Interviewer: The site on this Sphingomonas response regulator is a greasy helical patch bordered by charged residues and a strand. How does a minibinder cover the hydrocarbon while satisfying that polar rim?

The target is: MTDPLRLLFVDDDEDIRAIIGMALGLDGALEVRWASGGYEALRMLEDRRWQPECILLDVQMPDVSGDKVLSAIRSVPRAVDLPVILLTANVRSGDIMRYLGLGAIGVIAKPFDPLRLASEVRIMLEQARPVQSH

The starting binder is: PEYEFRFRPPGDSEAGKREYIEQLKEMIDQLRRIIRKYSNSGKYSKELIEAFESFLEYLEELREEYEEELRQ

Predicted structure:
């Protein structure tokens, strides 16, 4: 469980991508790549050369709702079981329950703390880790 | 585009620390620009901008720590 976590981050806001990339990249246990939207993310998930262990997905993408991107990720066979964490502003408990019902393993609310973001991701992954099966 | 991105201290070598410091300087410059761009726009909440400012202070302190290590 101490190997570098391969994380795919999806956000169409280049400035948020830069900040989250800085915050996650400073954690020595993370290997981060990003996508500017859902289609690029889906293409990267089909690439066998690099396979993420977690997807951090910003909900506030003005052209595509977060639930539609999450649903699309779930239709990719190699990604159907990948942990997806949503990053979103001003979540109400009803919104959180809806995202969890769509298959997200957690939600990180904005404003996020860049200094805590990597540990929050790792904690959610530890709590969601599946029981090992054959 | 941004397919792979790693910010890690590259160990104890002087060249590796210098490279990391340059990466921190670029990150600091970029974060300053983002904060200034959005401080008056309303696109990001005031609380988010304040979190970015705190992150900026952390990066500046980290850069100084590595520069001090090179001066040892």
């Amino acid at each position: 469980m101490t190997d570098p976590l391969r994380l795919l981050f999806v956000d169409d806001d280049e400035d948020i991508r830069a900040i989250i990339g800085m915050a996650l990249g400073l954690d020595g246990a993370l290997e981060v790549r990003w996508a500017s939207g859902g289609y690029e993310a889906l293409r990267m998930l089909e690439d066998r050369r690099w396979q993420p262990e977690c997807i951090l997905l910003d909900v506030q993408m003005p052209d595509v709702s977060g639930d539609k991107v999450l649903s699309a990720i779930r239709s990719v066979p190699r990604a159907v079981d990948l942990p997806v964490i949503l990053l979103t502003a001003n979540v109400r408990s009803g919104d959180i329950m809806r995202y969890l019902g769509l298959g997200a393993i957690g939600v990180i609310a904005k404003p996020f703390d860049p200094l805590r973001l990597a540990s929050e991701v790792r904690i959610m992954l530890e709590q969601a880790r599946p029981v090992q099966s054959h | 585009p941004e397919y792979e991105f790693r910010f890690r201290p590259p160990g104890d070598s002087e060249a590796g620390k210098r490279e990391y410091i340059e990466q921190l300087k670029e990150m600091i410059d970029q974060l300053r620009r983002i904060i200034r761009k959005y401080s008056n726009s309303g696109k990001y909440s005031k609380e988010l901008i304040e979190a970015f400012e705190s992150f900026l202070e952390y990066l500046e302190e980290l850069r100084e720590e590595y520069e001090e290590e090179l001066r040892q």

Designer: It lays two helices over the patch, around target Ile19, Met22 and Leu26, while its N-terminal loop follows the strand at target Val32. Every structure and binding verdict here is computed, not measured.

Interviewer: Does E2N+F7P+L59I make a better or worse binder?

Designer: A worse one, by prediction. In the loop, Asn2 meets target Met44, and Pro7 touches target Gly25 and Leu26. Ile59, on the second helix, also reaches that leucine. These added contacts don't explain the decline, and the template stays.

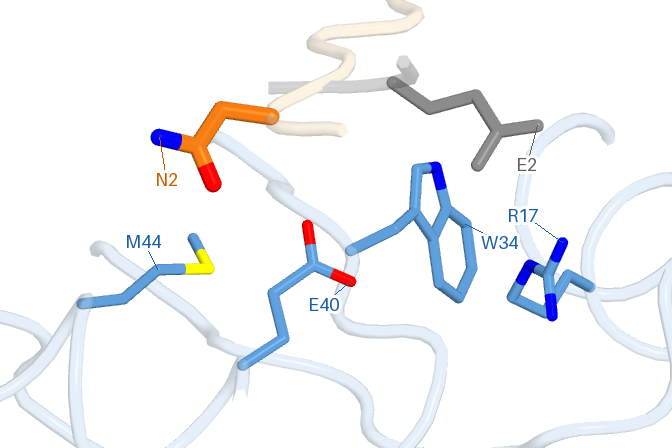
E2N near target Trp34 and Met44, with the old side chain gray, the new one orange and target residues blue. These views use one predicted model apiece and draw its polar contacts as dashes; the text follows the consensus of the predictions, so the two can differ.

Interviewer: Does Q30D+S39T tighten or loosen the modelled complex?

Designer: Neither, appreciably. On the first helix, the shorter Asp30 largely gives up Gln30's contact with target Met22, and position 39 stays clear of the target. Binder Tyr38 also loses its hydrogen bond to target Asp15, apparently at little cost.

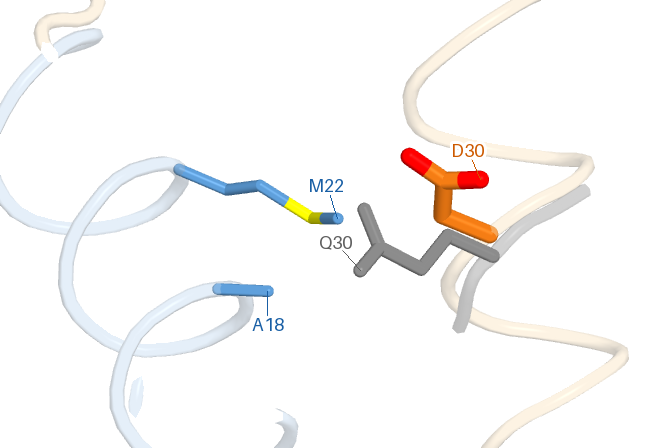
Q30D beside target Ala18 and Met22.

Interviewer: Is F7K+K43L favourable for binding?

Designer: No, it is predicted to be unfavourable. Lys7 only grazes target Gly25, where the phenylalanine rested, and Leu43 cannot keep the lysine's salt bridge to target Asp13. Either loss could matter.

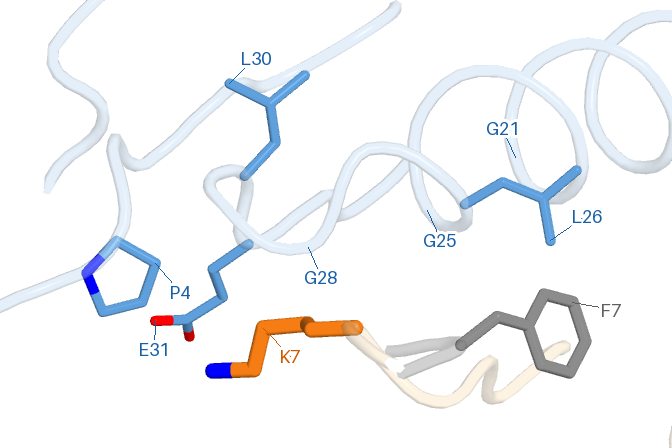
F7K near target Gly25, Leu26 and Gly28.

Interviewer: Will P1S+R6N+L48F bind worse?

Designer: No, better, the model says, and it becomes the template. On the second helix, Phe48 keeps the leucine's contacts with target Pro111 and Phe112 and adds Ile16, plausibly filling that hydrophobic corner more fully. Asn6 trades a salt bridge with target Glu31 for a hydrogen bond to the target's Val32 backbone. Ser1 makes no steady contact. The credit cannot be divided.

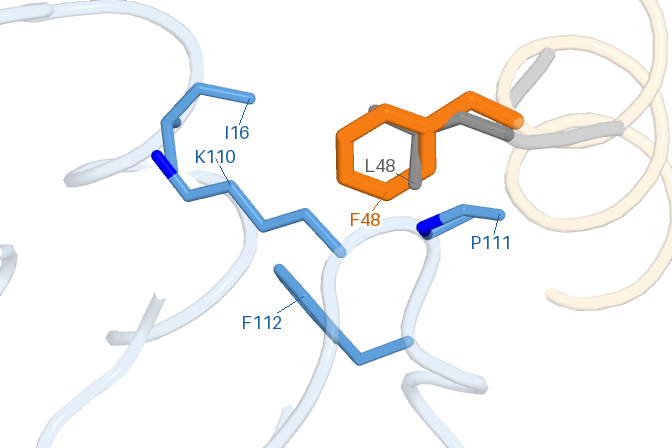
L48F among target Ile16, Pro111 and Phe112.

Interviewer: Is Y20S+I34E+Y58F a better or worse binder?

Designer: Far worse in the prediction, with no reliable placement on the target. In the template, Tyr20 skims target Leu26, Tyr58 leans on target Leu115, and Ile34 covers target Asp15 and Ile19. I suspect Glu34, which would put negative charge beside an aspartate.

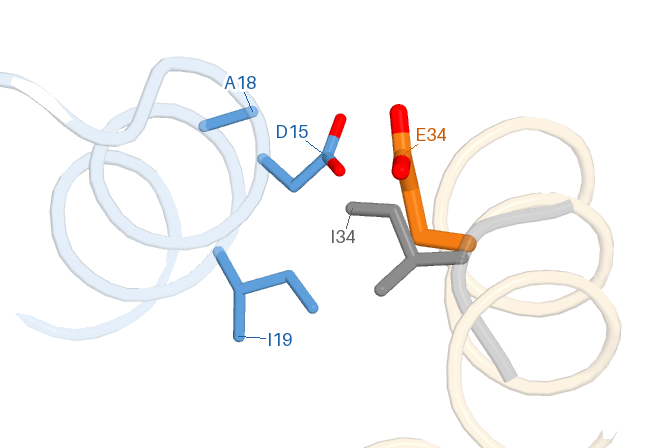
I34E by target Asp15, Ala18 and Ile19.

Interviewer: Does E4D+F7Y+F55E tighten or loosen the complex?

Designer: It loosens the modelled complex greatly, leaving no trustworthy pose. The template's Phe55 sits amid target Ile19, Met22, Ala23, Leu26, Pro114 and Leu115. Burying a carboxylate there is probably costly, though the two loop substitutions may contribute.

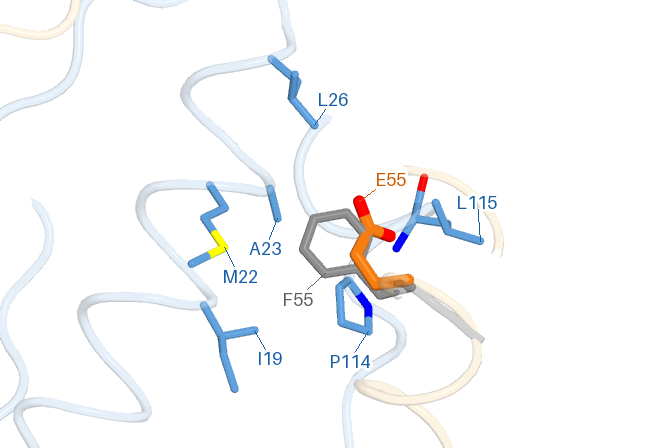
F55E, with the variant laid onto the earlier pose, amid target Ile19, Met22, Leu26 and Leu115.

Interviewer: Is E4D+F7Q+F48Y a favourable change?

Designer: It is computed to be neutral, so the template stands. Asp4 lets go of target Arg33, while Gln7 swaps packing for a backbone hydrogen bond with target Gly25. Tyr48 holds target Pro111 and Phe112 but not Ile16. E4D looks tolerable here, which strengthens the suspicion of Glu55 in the previous variant.

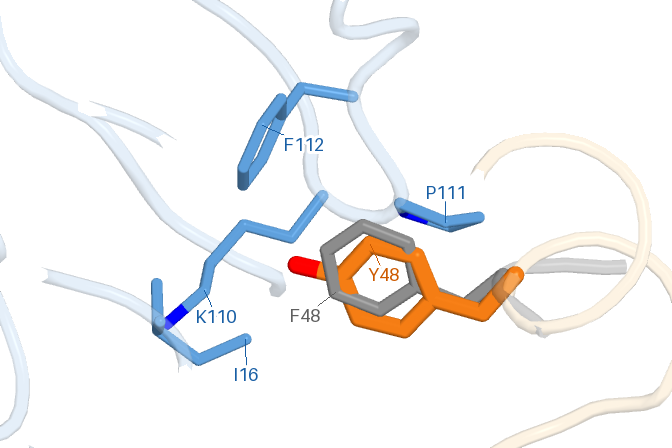
F48Y near target Ile16, Pro111 and Phe112.

Interviewer: Will R8E+I34L bind worse?

Designer: Yes, far worse by prediction. Leu34 touches target Asp15 and Ile19 just as isoleucine does, and Glu8 loses only the arginine's glancing contacts, so the contacts offer little explanation. Leucine's different branching may fit poorly, or the charge reversal near target Glu31 may hurt.

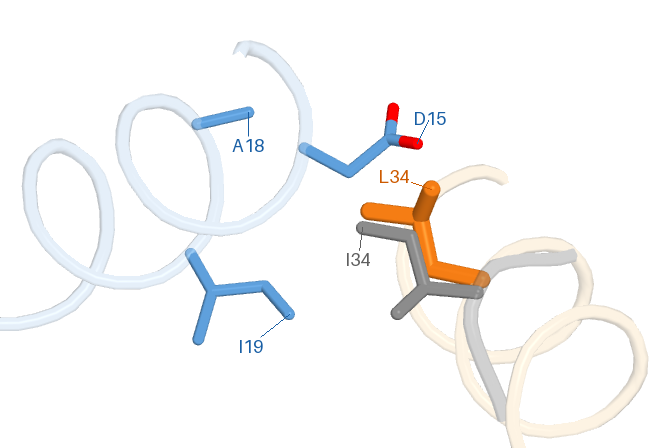
I34L against target Asp15 and Ile19.

Interviewer: Does F52I+S54I give a better or worse binder?

Designer: A better one, as modelled, and both substitutions carry forward. Ile52 keeps the phenylalanine's contact with target Ile19, and Ile54, like the serine, only brushes target Leu115. Binder Leu31 even loses touch with target Ile19. The gain isn't evident from the contacts, though a smaller residue may settle more easily beside binder Phe48.

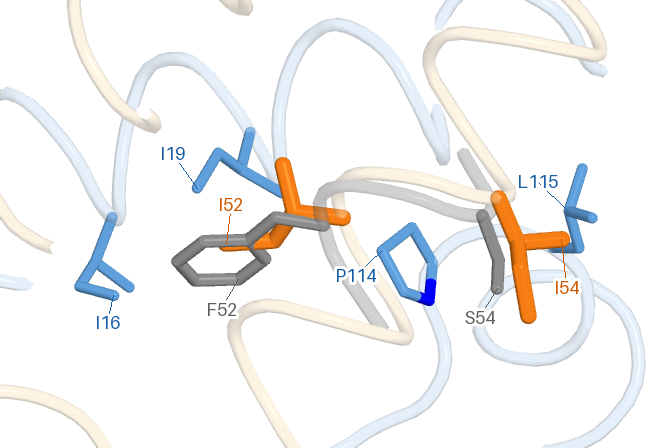
F52I+S54I near target Ile19, Pro114 and Leu115.

Interviewer: Does E2Q+F55I+Y58E tighten or loosen things?

Designer: It loosens the predicted complex. Ile55 keeps target Ala23 and Leu115 but loses Met22, Leu26 and Pro114, suggesting it is too small to replace the ring. Glu58 moves from target Leu115 to Leu26, and Gln2 lacks Glu2's backbone hydrogen bond to target Trp34.

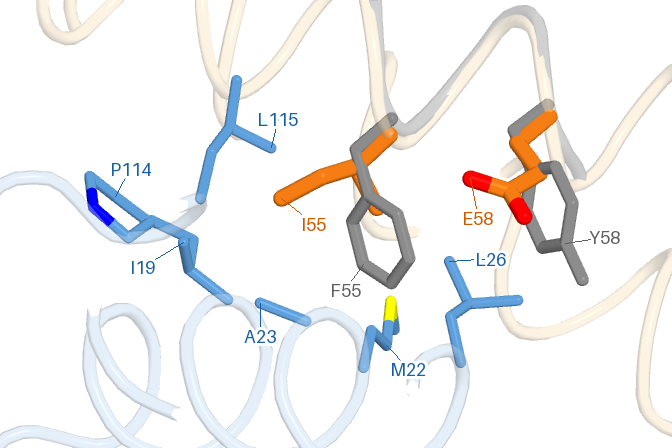
F55I+Y58E, with the old binder laid onto the new pose, near target Met22, Leu26 and Leu115.

Interviewer: Is L31F+K37N+F55Y favourable?

Designer: No, strongly unfavourable in the model, which finds no convincing pose. Phe31 would add bulk where leucine meets target Met22, Asn37 would forfeit the salt bridge to target Asp15, and Tyr55 would push a hydroxyl into the greasy patch. Any of these might be responsible.

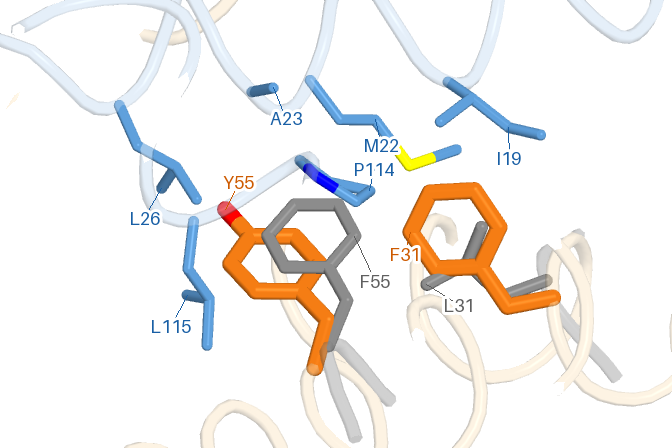
F55Y+L31F, with the variant laid onto the earlier pose, near target Ile19, Met22 and Leu26.

Interviewer: Will I54A+E57K bind worse?

Designer: No, about equally, by prediction, and the template is kept. Position 54 skims target Leu115 either way, and 57 has no steady partner. That suggests Ile52, more than Ile54, accounts for the earlier gain.

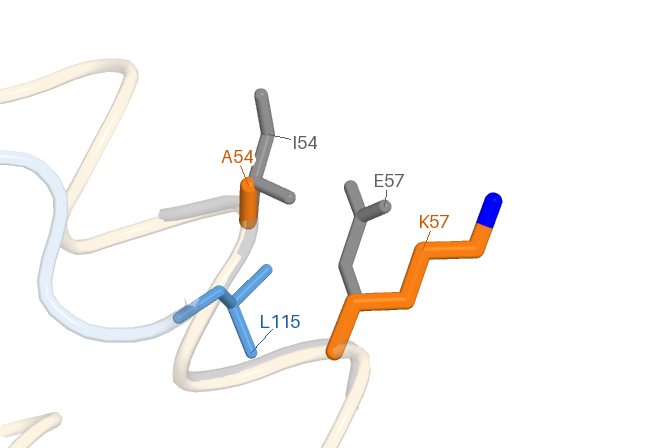
I54A+E57K near target Leu115.

Interviewer: Is F5A+I34L+F48G a better or worse binder?

Designer: A far worse one, as computed. Ala5 keeps the backbone hydrogen bond to target Val32 but loses the ring's packing against target Phe9, Ala18, Gly21 and Trp34. Gly48 vacates the corner at target Ile16 and Phe112 and probably weakens its helix. Leu34 again keeps its contacts and again accompanies a steep drop.

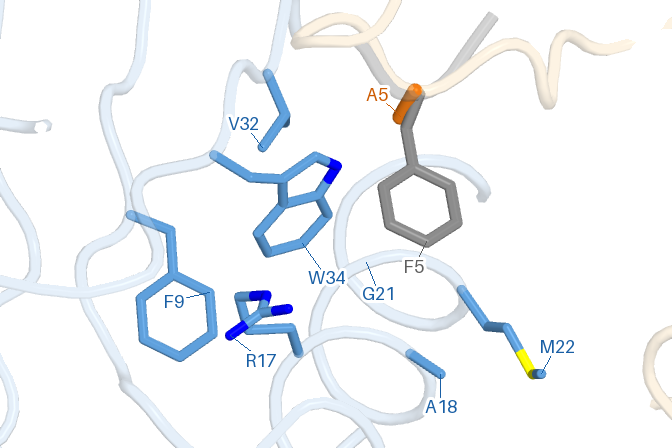
F5A near target Phe9, Gly21, Val32 and Trp34.

Interviewer: Does E4K+F5N+I52E tighten or loosen the complex?

Designer: It loosens it greatly in the model. Lys4 touches target Trp34 but loses the salt bridge to Arg33, and Asn5 hardly reaches target Val32. Binder Tyr3 also loses its backbone bond to target Trp34, so the loop seems to peel off the strand. Meanwhile Glu52 brings charge against nonpolar target Ile19 and Pro114.

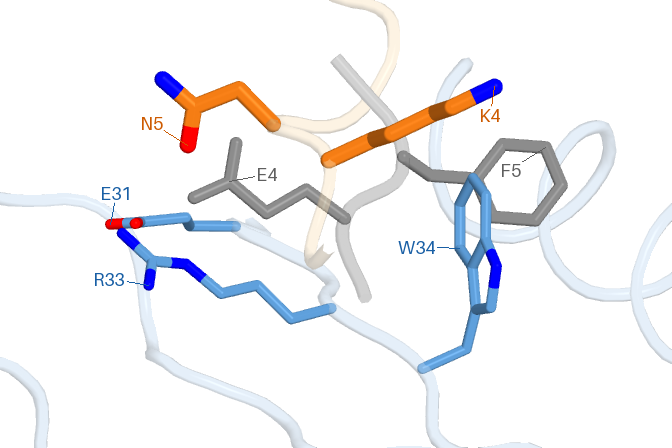
F5N+E4K, with the old binder laid onto the new pose, by target Glu31, Arg33 and Trp34.

Interviewer: Is E2D+F7W favourable?

Designer: Neither favourable nor harmful, by prediction, so nothing carries forward. Asp2 drops the backbone hydrogen bond to target Trp34, and Trp7 only grazes target Gly25 and Leu26. Neither position seems to depend on those contacts.

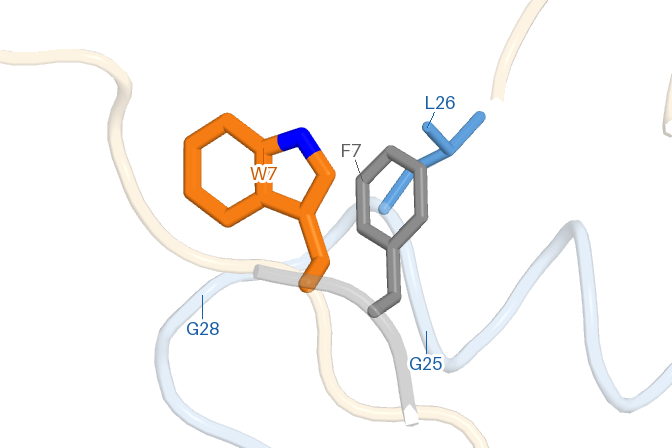
F7W near target Gly25, Leu26 and Gly28.

Interviewer: Will Y3K+F5S+A51S bind worse?

Designer: No, it is expected to bind better, and it becomes the template. Lys3 keeps the backbone pairing with target Trp34 and replaces tyrosine's hydrogen bond to target Glu40 with a salt bridge. Ser5 gives up the ring but keeps the pairing with target Val32 and adds a hydrogen bond to the target's Gly21 backbone, which neither alanine nor asparagine makes. Ser51, like alanine, just brushes target Phe112 and Pro114. The new polar bonds plausibly help, though no substitution is isolated.

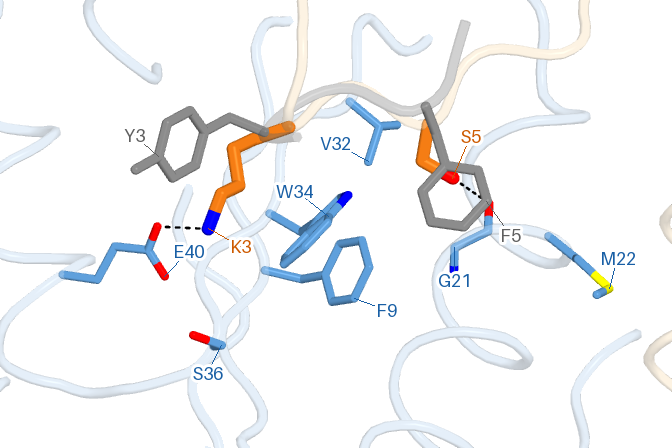
F5S+Y3K near target Gly21, Val32, Trp34 and Glu40.

Interviewer: Which design comes out best overall?

Designer: That last one, combining P1S+R6N+L48F, F52I+S54I and Y3K+F5S+A51S. It has a confidently modelled interface and is predicted to bind far better than the start.

Its sequence is: SEKESNFRPPGDSEAGKREYIEQLKEMIDQLRRIIRKYSNSGKYSKEFIESIEIFLEYLEELREEYEEELRQ

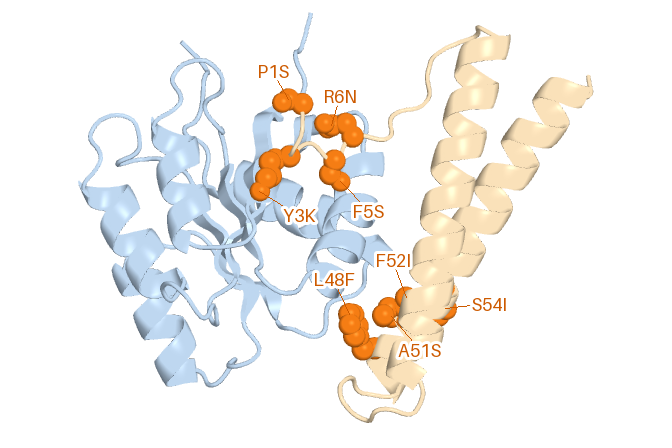
The final complex, with the target pale blue, the binder pale orange and side chains that differ from the start as orange spheres.

Interviewer: So what does this target want from a binder?

Designer: The predictions favour a hydrophobic centre: binder Phe55 in the patch around target Met22, Leu26 and Leu115, an aromatic ring at 48 against target Pro111 and Phe112, and isoleucines at 34 and 52 over target Ile19.

At the rim, they favour binder Lys37, Lys43 and Lys3 facing target Asp15, Asp13 and Glu40, respectively. The binder's loop should pair its backbone with target Val32 and Trp34, with Ser5 and Asn6 adding hydrogen bonds. Binder positions 30, 39, 54 and 57 look forgiving.

They argue against acids at 34, 52 or 55, leucine at 34, glycine at 48, and isoleucine or tyrosine at 55, although each of those appears only alongside other substitutions.